# Side-chain variants of a minibinder against a pyridoxamine 5'-phosphate oxidase family protein

The target is a pyridoxamine 5'-phosphate oxidase family protein from Mailhella.

Target sequence: MRRKDRECNAPAFFTGLLEQAEVLTLAFQTEEAPYVVPVNFVLLEGALYFHCAKEGRKLDCLKRSPGIGFSVHEVLAIDREKATTLYKSLCGTGKAACVVDMEEKSRALAALAEKYRSRCTLPIPPKVLESTEVVKISILSLSGKSNPPQADAQA

Starting binder sequence: GYPMSDIKLRFLFIDGKVLILYAKVGGEIIAYVQVRKRENETFDAWYNRAKNELMKVMRSLGLIQ

Structure prediction before any mutation:
Amino acid sequence: MRRKDRECNAPAFFTGLLEQAEVLTLAFQTEEAPYVVPVNFVLLEGALYFHCAKEGRKLDCLKRSPGIGFSVHEVLAIDREKATTLYKSLCGTGKAACVVDMEEKSRALAALAEKYRSRCTLPIPPKVLESTEVVKISILSLSGKSNPPQADAQA
Amino acid sequence: GYPMSDIKLRFLFIDGKVLILYAKVGGEIIAYVQVRKRENETFDAWYNRAKNELMKVMRSLGLIQ
């Protein structure tokens, strides 16, 4: 019998994990192996946002193709006796583009600062807005997987 | 139930066609709805429709008055 508490594709699972997780792993398309890199991110106004330098490999990849894969996970526990890891994870696909609207960019930077408890001057200073790129990932698909702590009927 | 002032609303889009709207209290998701966009519907209309459905769900569960 399928247990309802293990539904990996429930909306609450996606939103809970995307808000809780601290690291988003990105997979960029290249002509050879995918470029994979972890970033800090925030779920804001229906999309995922991360920031990066205005020059670098991430933006070079996006200039060639906006298609992006991503994943988040959270390790809940390692059960060494059963040789298994208890976890929550999701994988997704999306399209990434640099945010050009300065109000949207400012909201994303403020949301990132709030999530990571970073110092944040409000309104976001023009120097910060000019030196940082913000990338928006519009989500196209999600799928989730969970290996939760067993509800121990044996306890 | 919860007073409305304690409830925070958040949302997520999938494929630009599905809006997941969820309600949080103290960091916990207490209810959500998933609403598909109608033809030529504006975001404001879509969001308000989803919000109305979420309020109905929360009332039916006794989470708000």

All structures and binding outcomes described here are computational predictions, not measurements.

## 1. I20F

The I20F swap is predicted to give a poorer binder than the starting design. Ile20, on the binder's second strand, rests against Pro11 in a target helix. With phenylalanine there, no reliable binding arrangement emerges, possibly because the ring is too bulky for this contact. The starting sequence remains the working design.

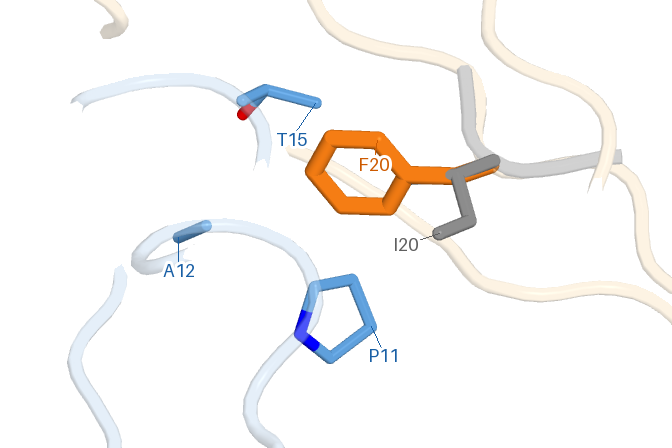
I20F, with the old side chain in gray, the new one in orange, and target Pro11, Ala12 and Thr15 in blue. Only one of the repeated predictions is pictured each time, with dashes for its possible hydrogen bonds; the discussion ignores those that don't recur across predictions.

## 2. F13W

With F13W, the complex is predicted to form less readily. Phe13, on the binder's first strand, lies against target Gly46, and their backbones share a hydrogen bond. The variant cannot be placed with confidence, suggesting that the larger indole hinders this close approach. Phe13 stays.

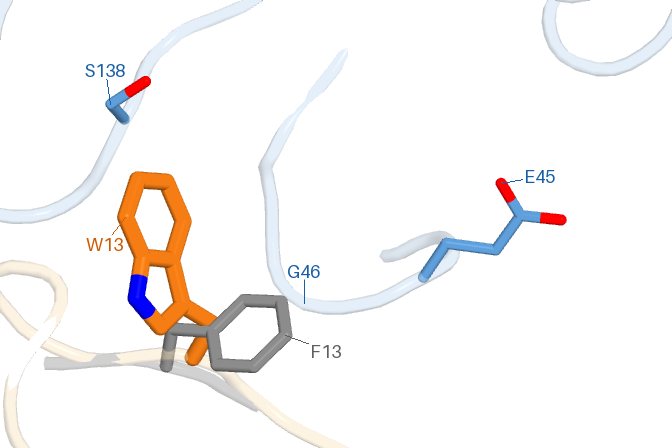
F13W laid onto the earlier design's pose, beside target Glu45, Gly46 and Ser138.

## 3. L12Q

Compared with the working design, L12Q gives roughly equivalent predicted binding. Leu12, on the binder's first strand, contacts target Thr15, Leu18 and Ile139, a largely nonpolar patch. Glutamine instead meets target Ala12, and the binder sits differently, so the tie does not show that the original patch accepts an amide. The swap is not kept.

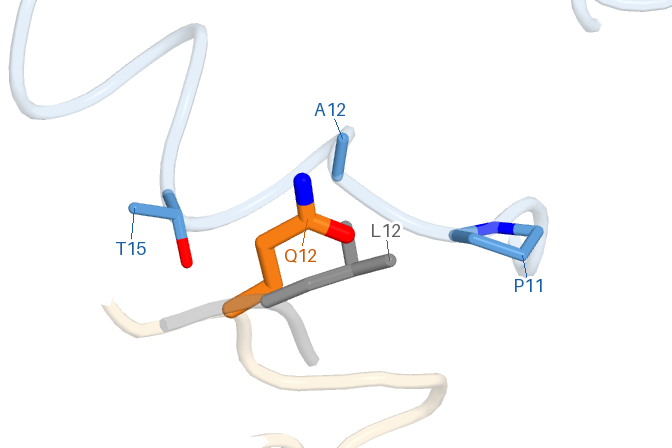
L12Q, with the old binder laid onto the new pose, near target Pro11, Ala12 and Thr15.

## 4. L12H

For L12H, the predictions point to a loss in affinity. Binder Leu12 lies against target Thr15, Leu18 and Ile139, whereas the histidine variant finds no dependable placement. A rigid, polar ring may fit this patch poorly. Leucine is retained.

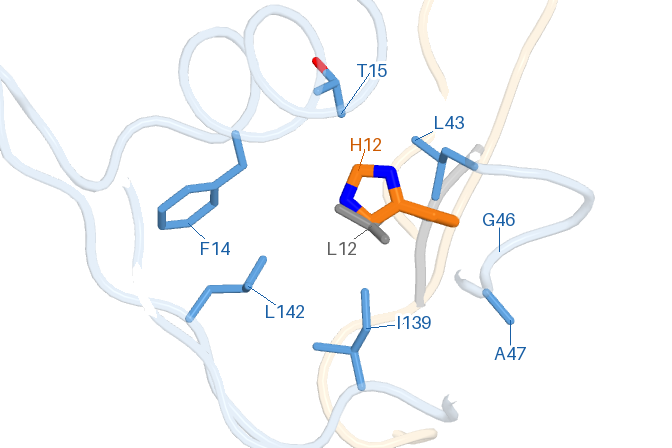
L12H superposed on the earlier pose, among target residues including Phe14, Thr15, Leu43 and Ile139.

## 5. I29Q

I29Q is a predicted gain for binding. Ile29, on the binder's third strand, simply leans on target Thr15. Glutamine keeps that contact and adds hydrogen bonds to Thr15 and to the backbone of target Ala12. The amide probably helps by engaging polar groups on the helix that a hydrocarbon cannot satisfy. The swap enters the working design.

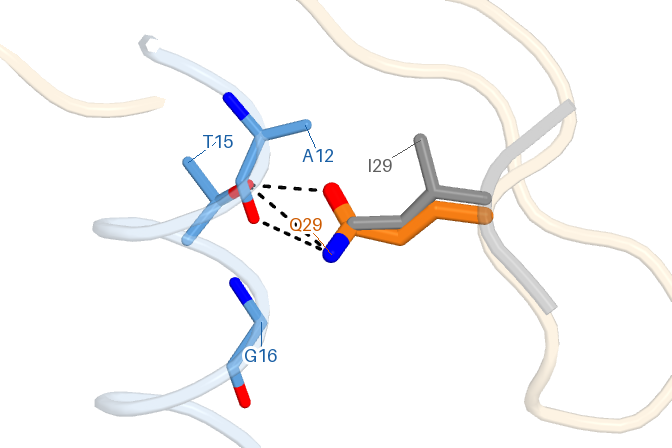
I29Q beside target Ala12, Thr15 and Gly16.

## 6. F11Y

The complex bearing F11Y is expected to be tighter than that of the working design. At this position on the binder's first strand, both residues lie against target Glu45 and Gly46 and make a main-chain hydrogen bond with Gly46. A hydroxyl may suit the polar loop, but the unchanged contacts do not explain the gain. Tyr11 is carried forward.

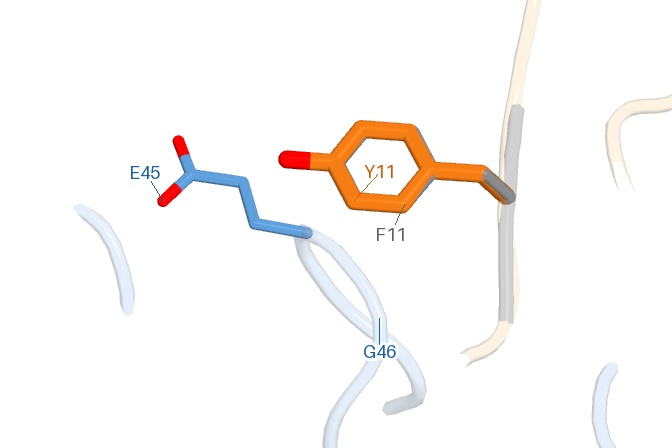
F11Y beside target Glu45 and Gly46.

## 7. L12R

L12R is predicted to give a far poorer binder. In the working design, binder Leu12 touches target Thr15 and Leu18; with arginine, no convincing complex is obtained. A long, charged side chain is probably costly to bury here. The swap is discarded.

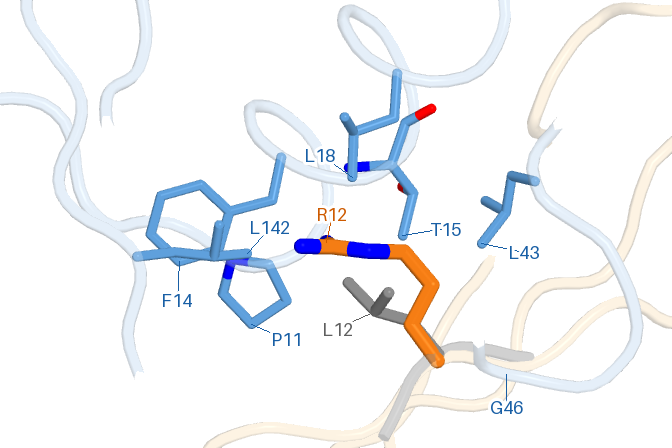
L12R laid onto the earlier pose, among target residues including Phe14, Thr15, Leu18 and Leu142.

## 8. D15R

With D15R, the modelled complex forms much less readily. Asp15, in a binder loop, makes a main-chain hydrogen bond with target Ile139 and rests on target Leu140. The arginine variant has no well-defined position on the target. Either the added length or the reversed charge could be responsible, and Asp15 stays.

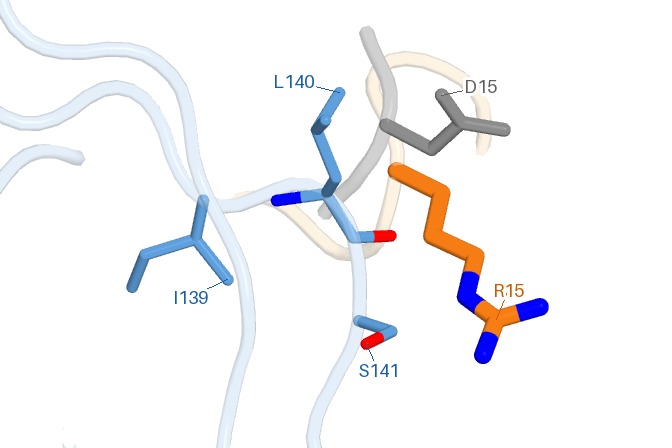
D15R superposed on the earlier pose, beside target Ile139, Leu140 and Ser141.

## 9. Y32D

Relative to the working design, Y32D produces about the same computed binding. Tyr32, on the binder's third strand, covers target Pro11 and Ala12, which the shorter aspartate only grazes. The ring's contact with this helix appears to contribute little in this background. The working design is unchanged.

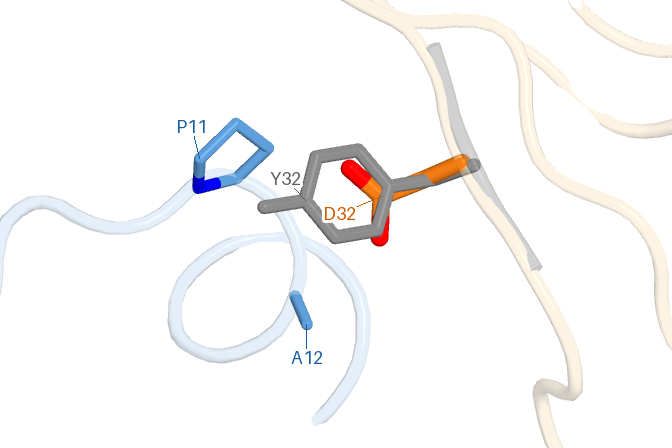
Y32D beside target Pro11 and Ala12.

## 10. F13L

For F13L, the predictions indicate a gain in affinity. Like phenylalanine, binder Leu13 contacts target Gly46 and bonds to its backbone. Elsewhere, binder Tyr11 gains a hydrogen bond to the backbone of target Glu45, and binder Gln29 shifts its packing from target Thr15 to Ala12. A smaller side chain may let the strand settle better against the loop, consistent with the loss for tryptophan in round 2. Leu13 joins the working design.

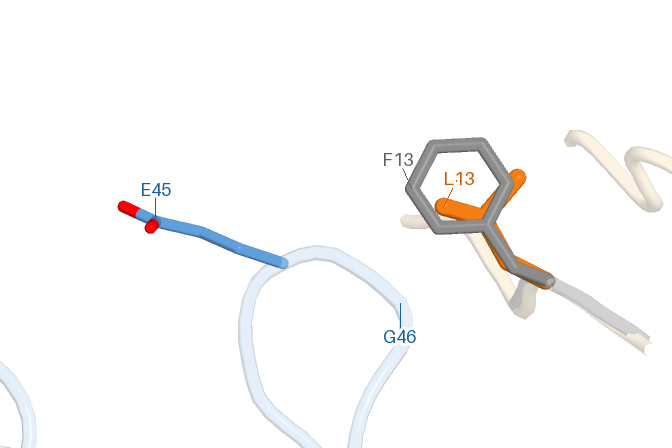
F13L beside target Glu45 and Gly46.

## 11. L13V

L13V is essentially neutral for predicted binding. Valine preserves both leucine's contact with target Gly46 and the main-chain hydrogen bond, so either aliphatic residue seems compact enough. The binder keeps Leu13.

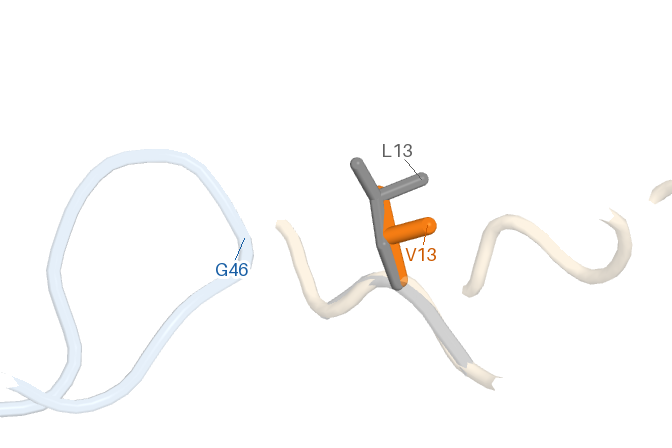
L13V beside target Gly46.

## 12. R10P

The complex bearing R10P is expected to be far looser than that of the working design. Arg10, on the binder's first strand, forms a salt bridge with target Glu19 and a hydrogen bond to the backbone of target Leu43. Proline makes neither and scarcely reaches Glu19, while binder Tyr32 loses its contacts with target Asp152 and Gln154. The missing bonds probably matter, and proline may also distort the strand. Arg10 is retained.

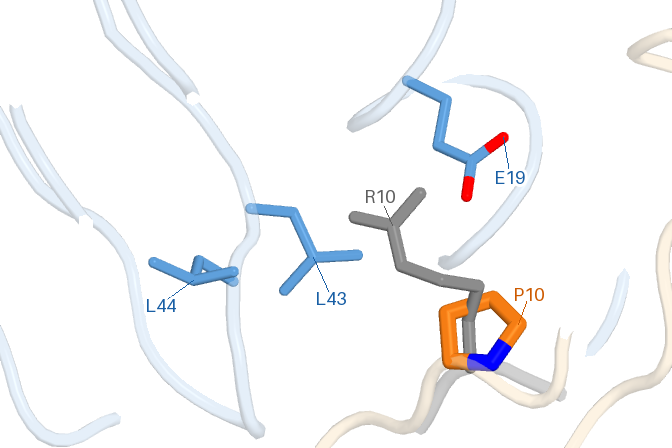
R10P near target Glu19, Leu43 and Leu44.

## 13. K24L

K24L is predicted to give a much weaker binder. Lys24, on the binder's second strand, lies against target Glu19 and forms a salt bridge with it. The leucine variant cannot be reliably positioned, plausibly because it offers the carboxylate no complementary charge. The swap is dropped.

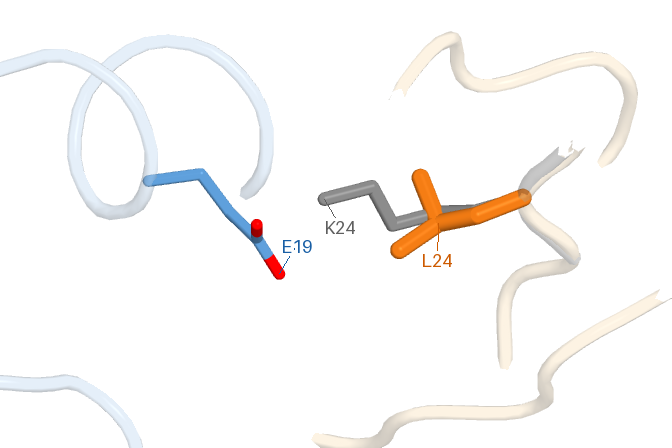
K24L laid onto the earlier pose, near target Glu19.

## 14. K51Y

With K51Y, the complex is predicted to form about as readily. Position 51 lies in the binder's helix, where neither lysine nor tyrosine makes a persistent contact with the target, which probably accounts for the indifference. Lys51 stays.

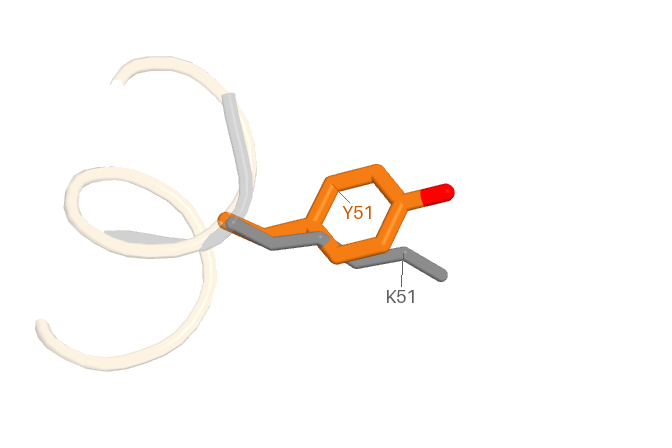
K51Y, with no target residue close enough to be drawn.

## 15. D15E

Compared with the working design, D15E produces looser predicted binding. Glutamate preserves the charge, the main-chain bond with target Ile139 and the contact with target Leu140, so local contacts do not explain the loss. Elsewhere, binder Tyr32 disengages from target Asp152 and Gln154. Together with round 8, this suggests that the binder loop prefers a short side chain. Asp15 is retained.

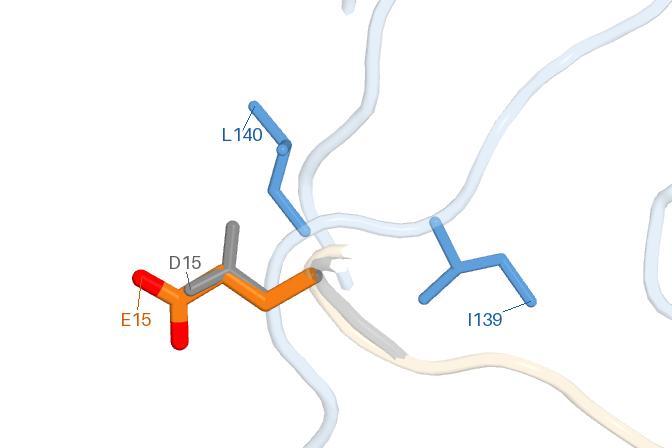
D15E beside target Ile139 and Leu140.

## 16. L12F

For L12F, the predictions point to a large loss in affinity. Phenylalanine keeps leucine's contacts with target Thr15 and Leu18 and also reaches target Phe14, Leu43, Gly46 and Leu142. However, binder Leu13 no longer rests on target Gly46, nor binder Lys24 on target Glu19. The ring may act as a wedge, gaining contacts at its neighbors' expense. Leucine stays.

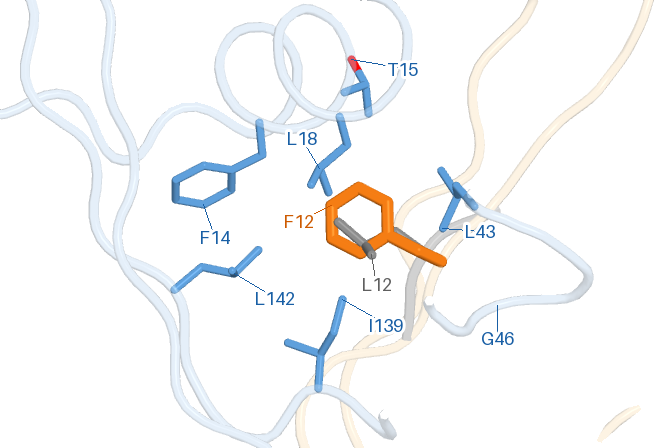
L12F among target residues including Phe14, Thr15, Leu18, Leu43, Gly46 and Leu142.

## 17. K24I

K24I is a predicted loss for binding. Isoleucine gives up lysine's salt bridge and only brushes target Glu19. Binder Leu12 gains contacts with target Leu43 and Ile139, but binder Tyr32 loses those with target Asp152 and Gln154. As in round 13, a hydrocarbon appears to be a poor partner for the glutamate. The swap is not kept.

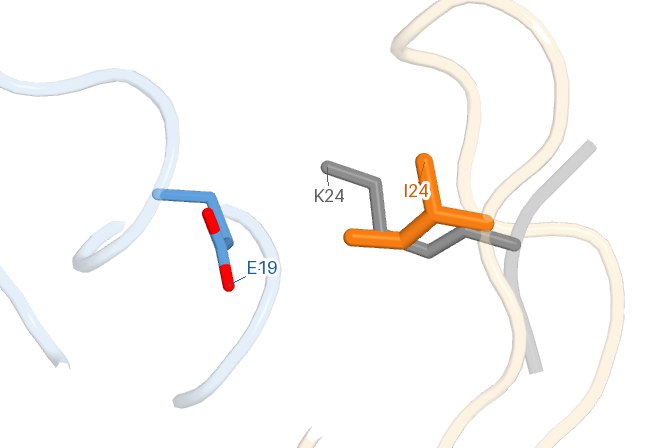
K24I near target Glu19.

## 18. K24R

The complex bearing K24R is expected to be about as tight as that of the working design. Arginine still lies against target Glu19, although lysine's salt bridge is absent. Given the losses with leucine and isoleucine, a long, positive side chain near the glutamate may suffice. The binder retains Lys24.

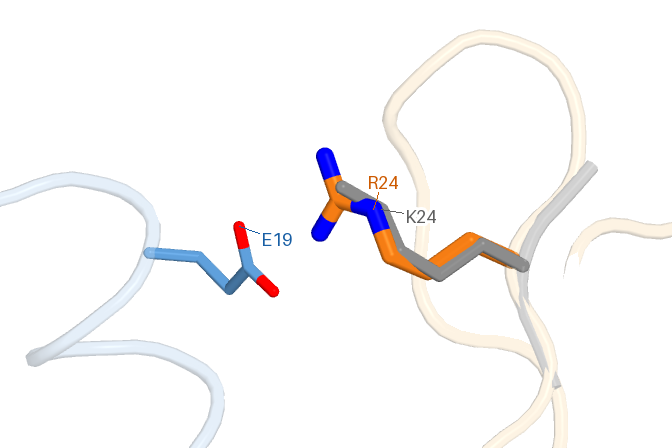
K24R beside target Glu19.

## Final design and target preferences

The best design carries I29Q, F11Y and F13L, and is predicted to bind far better than the start.

Final binder sequence: GYPMSDIKLRYLLIDGKVLILYAKVGGEQIAYVQVRKRENETFDAWYNRAKNELMKVMRSLGLIQ

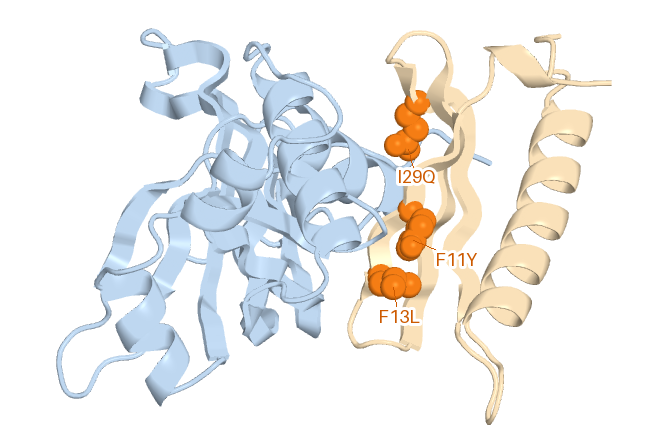
The final complex, with the target in pale blue, the binder in pale orange, and the side chains changed by F11Y, F13L and I29Q as orange spheres.

The predictions favor a binder whose first strand and following loop make backbone hydrogen bonds to target Gly46 and Ile139. Along this binder segment they prefer tyrosine to phenylalanine at 11, leucine or valine to an aromatic ring at 13, and aspartate to the longer glutamate or arginine at 15. Leucine suits binder position 12, against target Thr15 and Leu18. Histidine and especially arginine and phenylalanine are disfavored there, while glutamine ties in a different pose.

Around target Glu19, the predictions favor positive charge on the binder, with arginine at 10 and lysine or arginine at 24; they disfavor proline at 10 and leucine or isoleucine at 24. Toward target Pro11, Ala12 and Thr15, they prefer a hydrogen-bonding glutamine at binder position 29 and isoleucine over phenylalanine at 20.

Binder Tyr32 reaches target Asp152 and Gln154 in the final complex, although aspartate is tolerated in its place in an earlier background. Binder Ile14, Tyr22 and Gln34 also line the interface, but their side-chain preferences remain untested.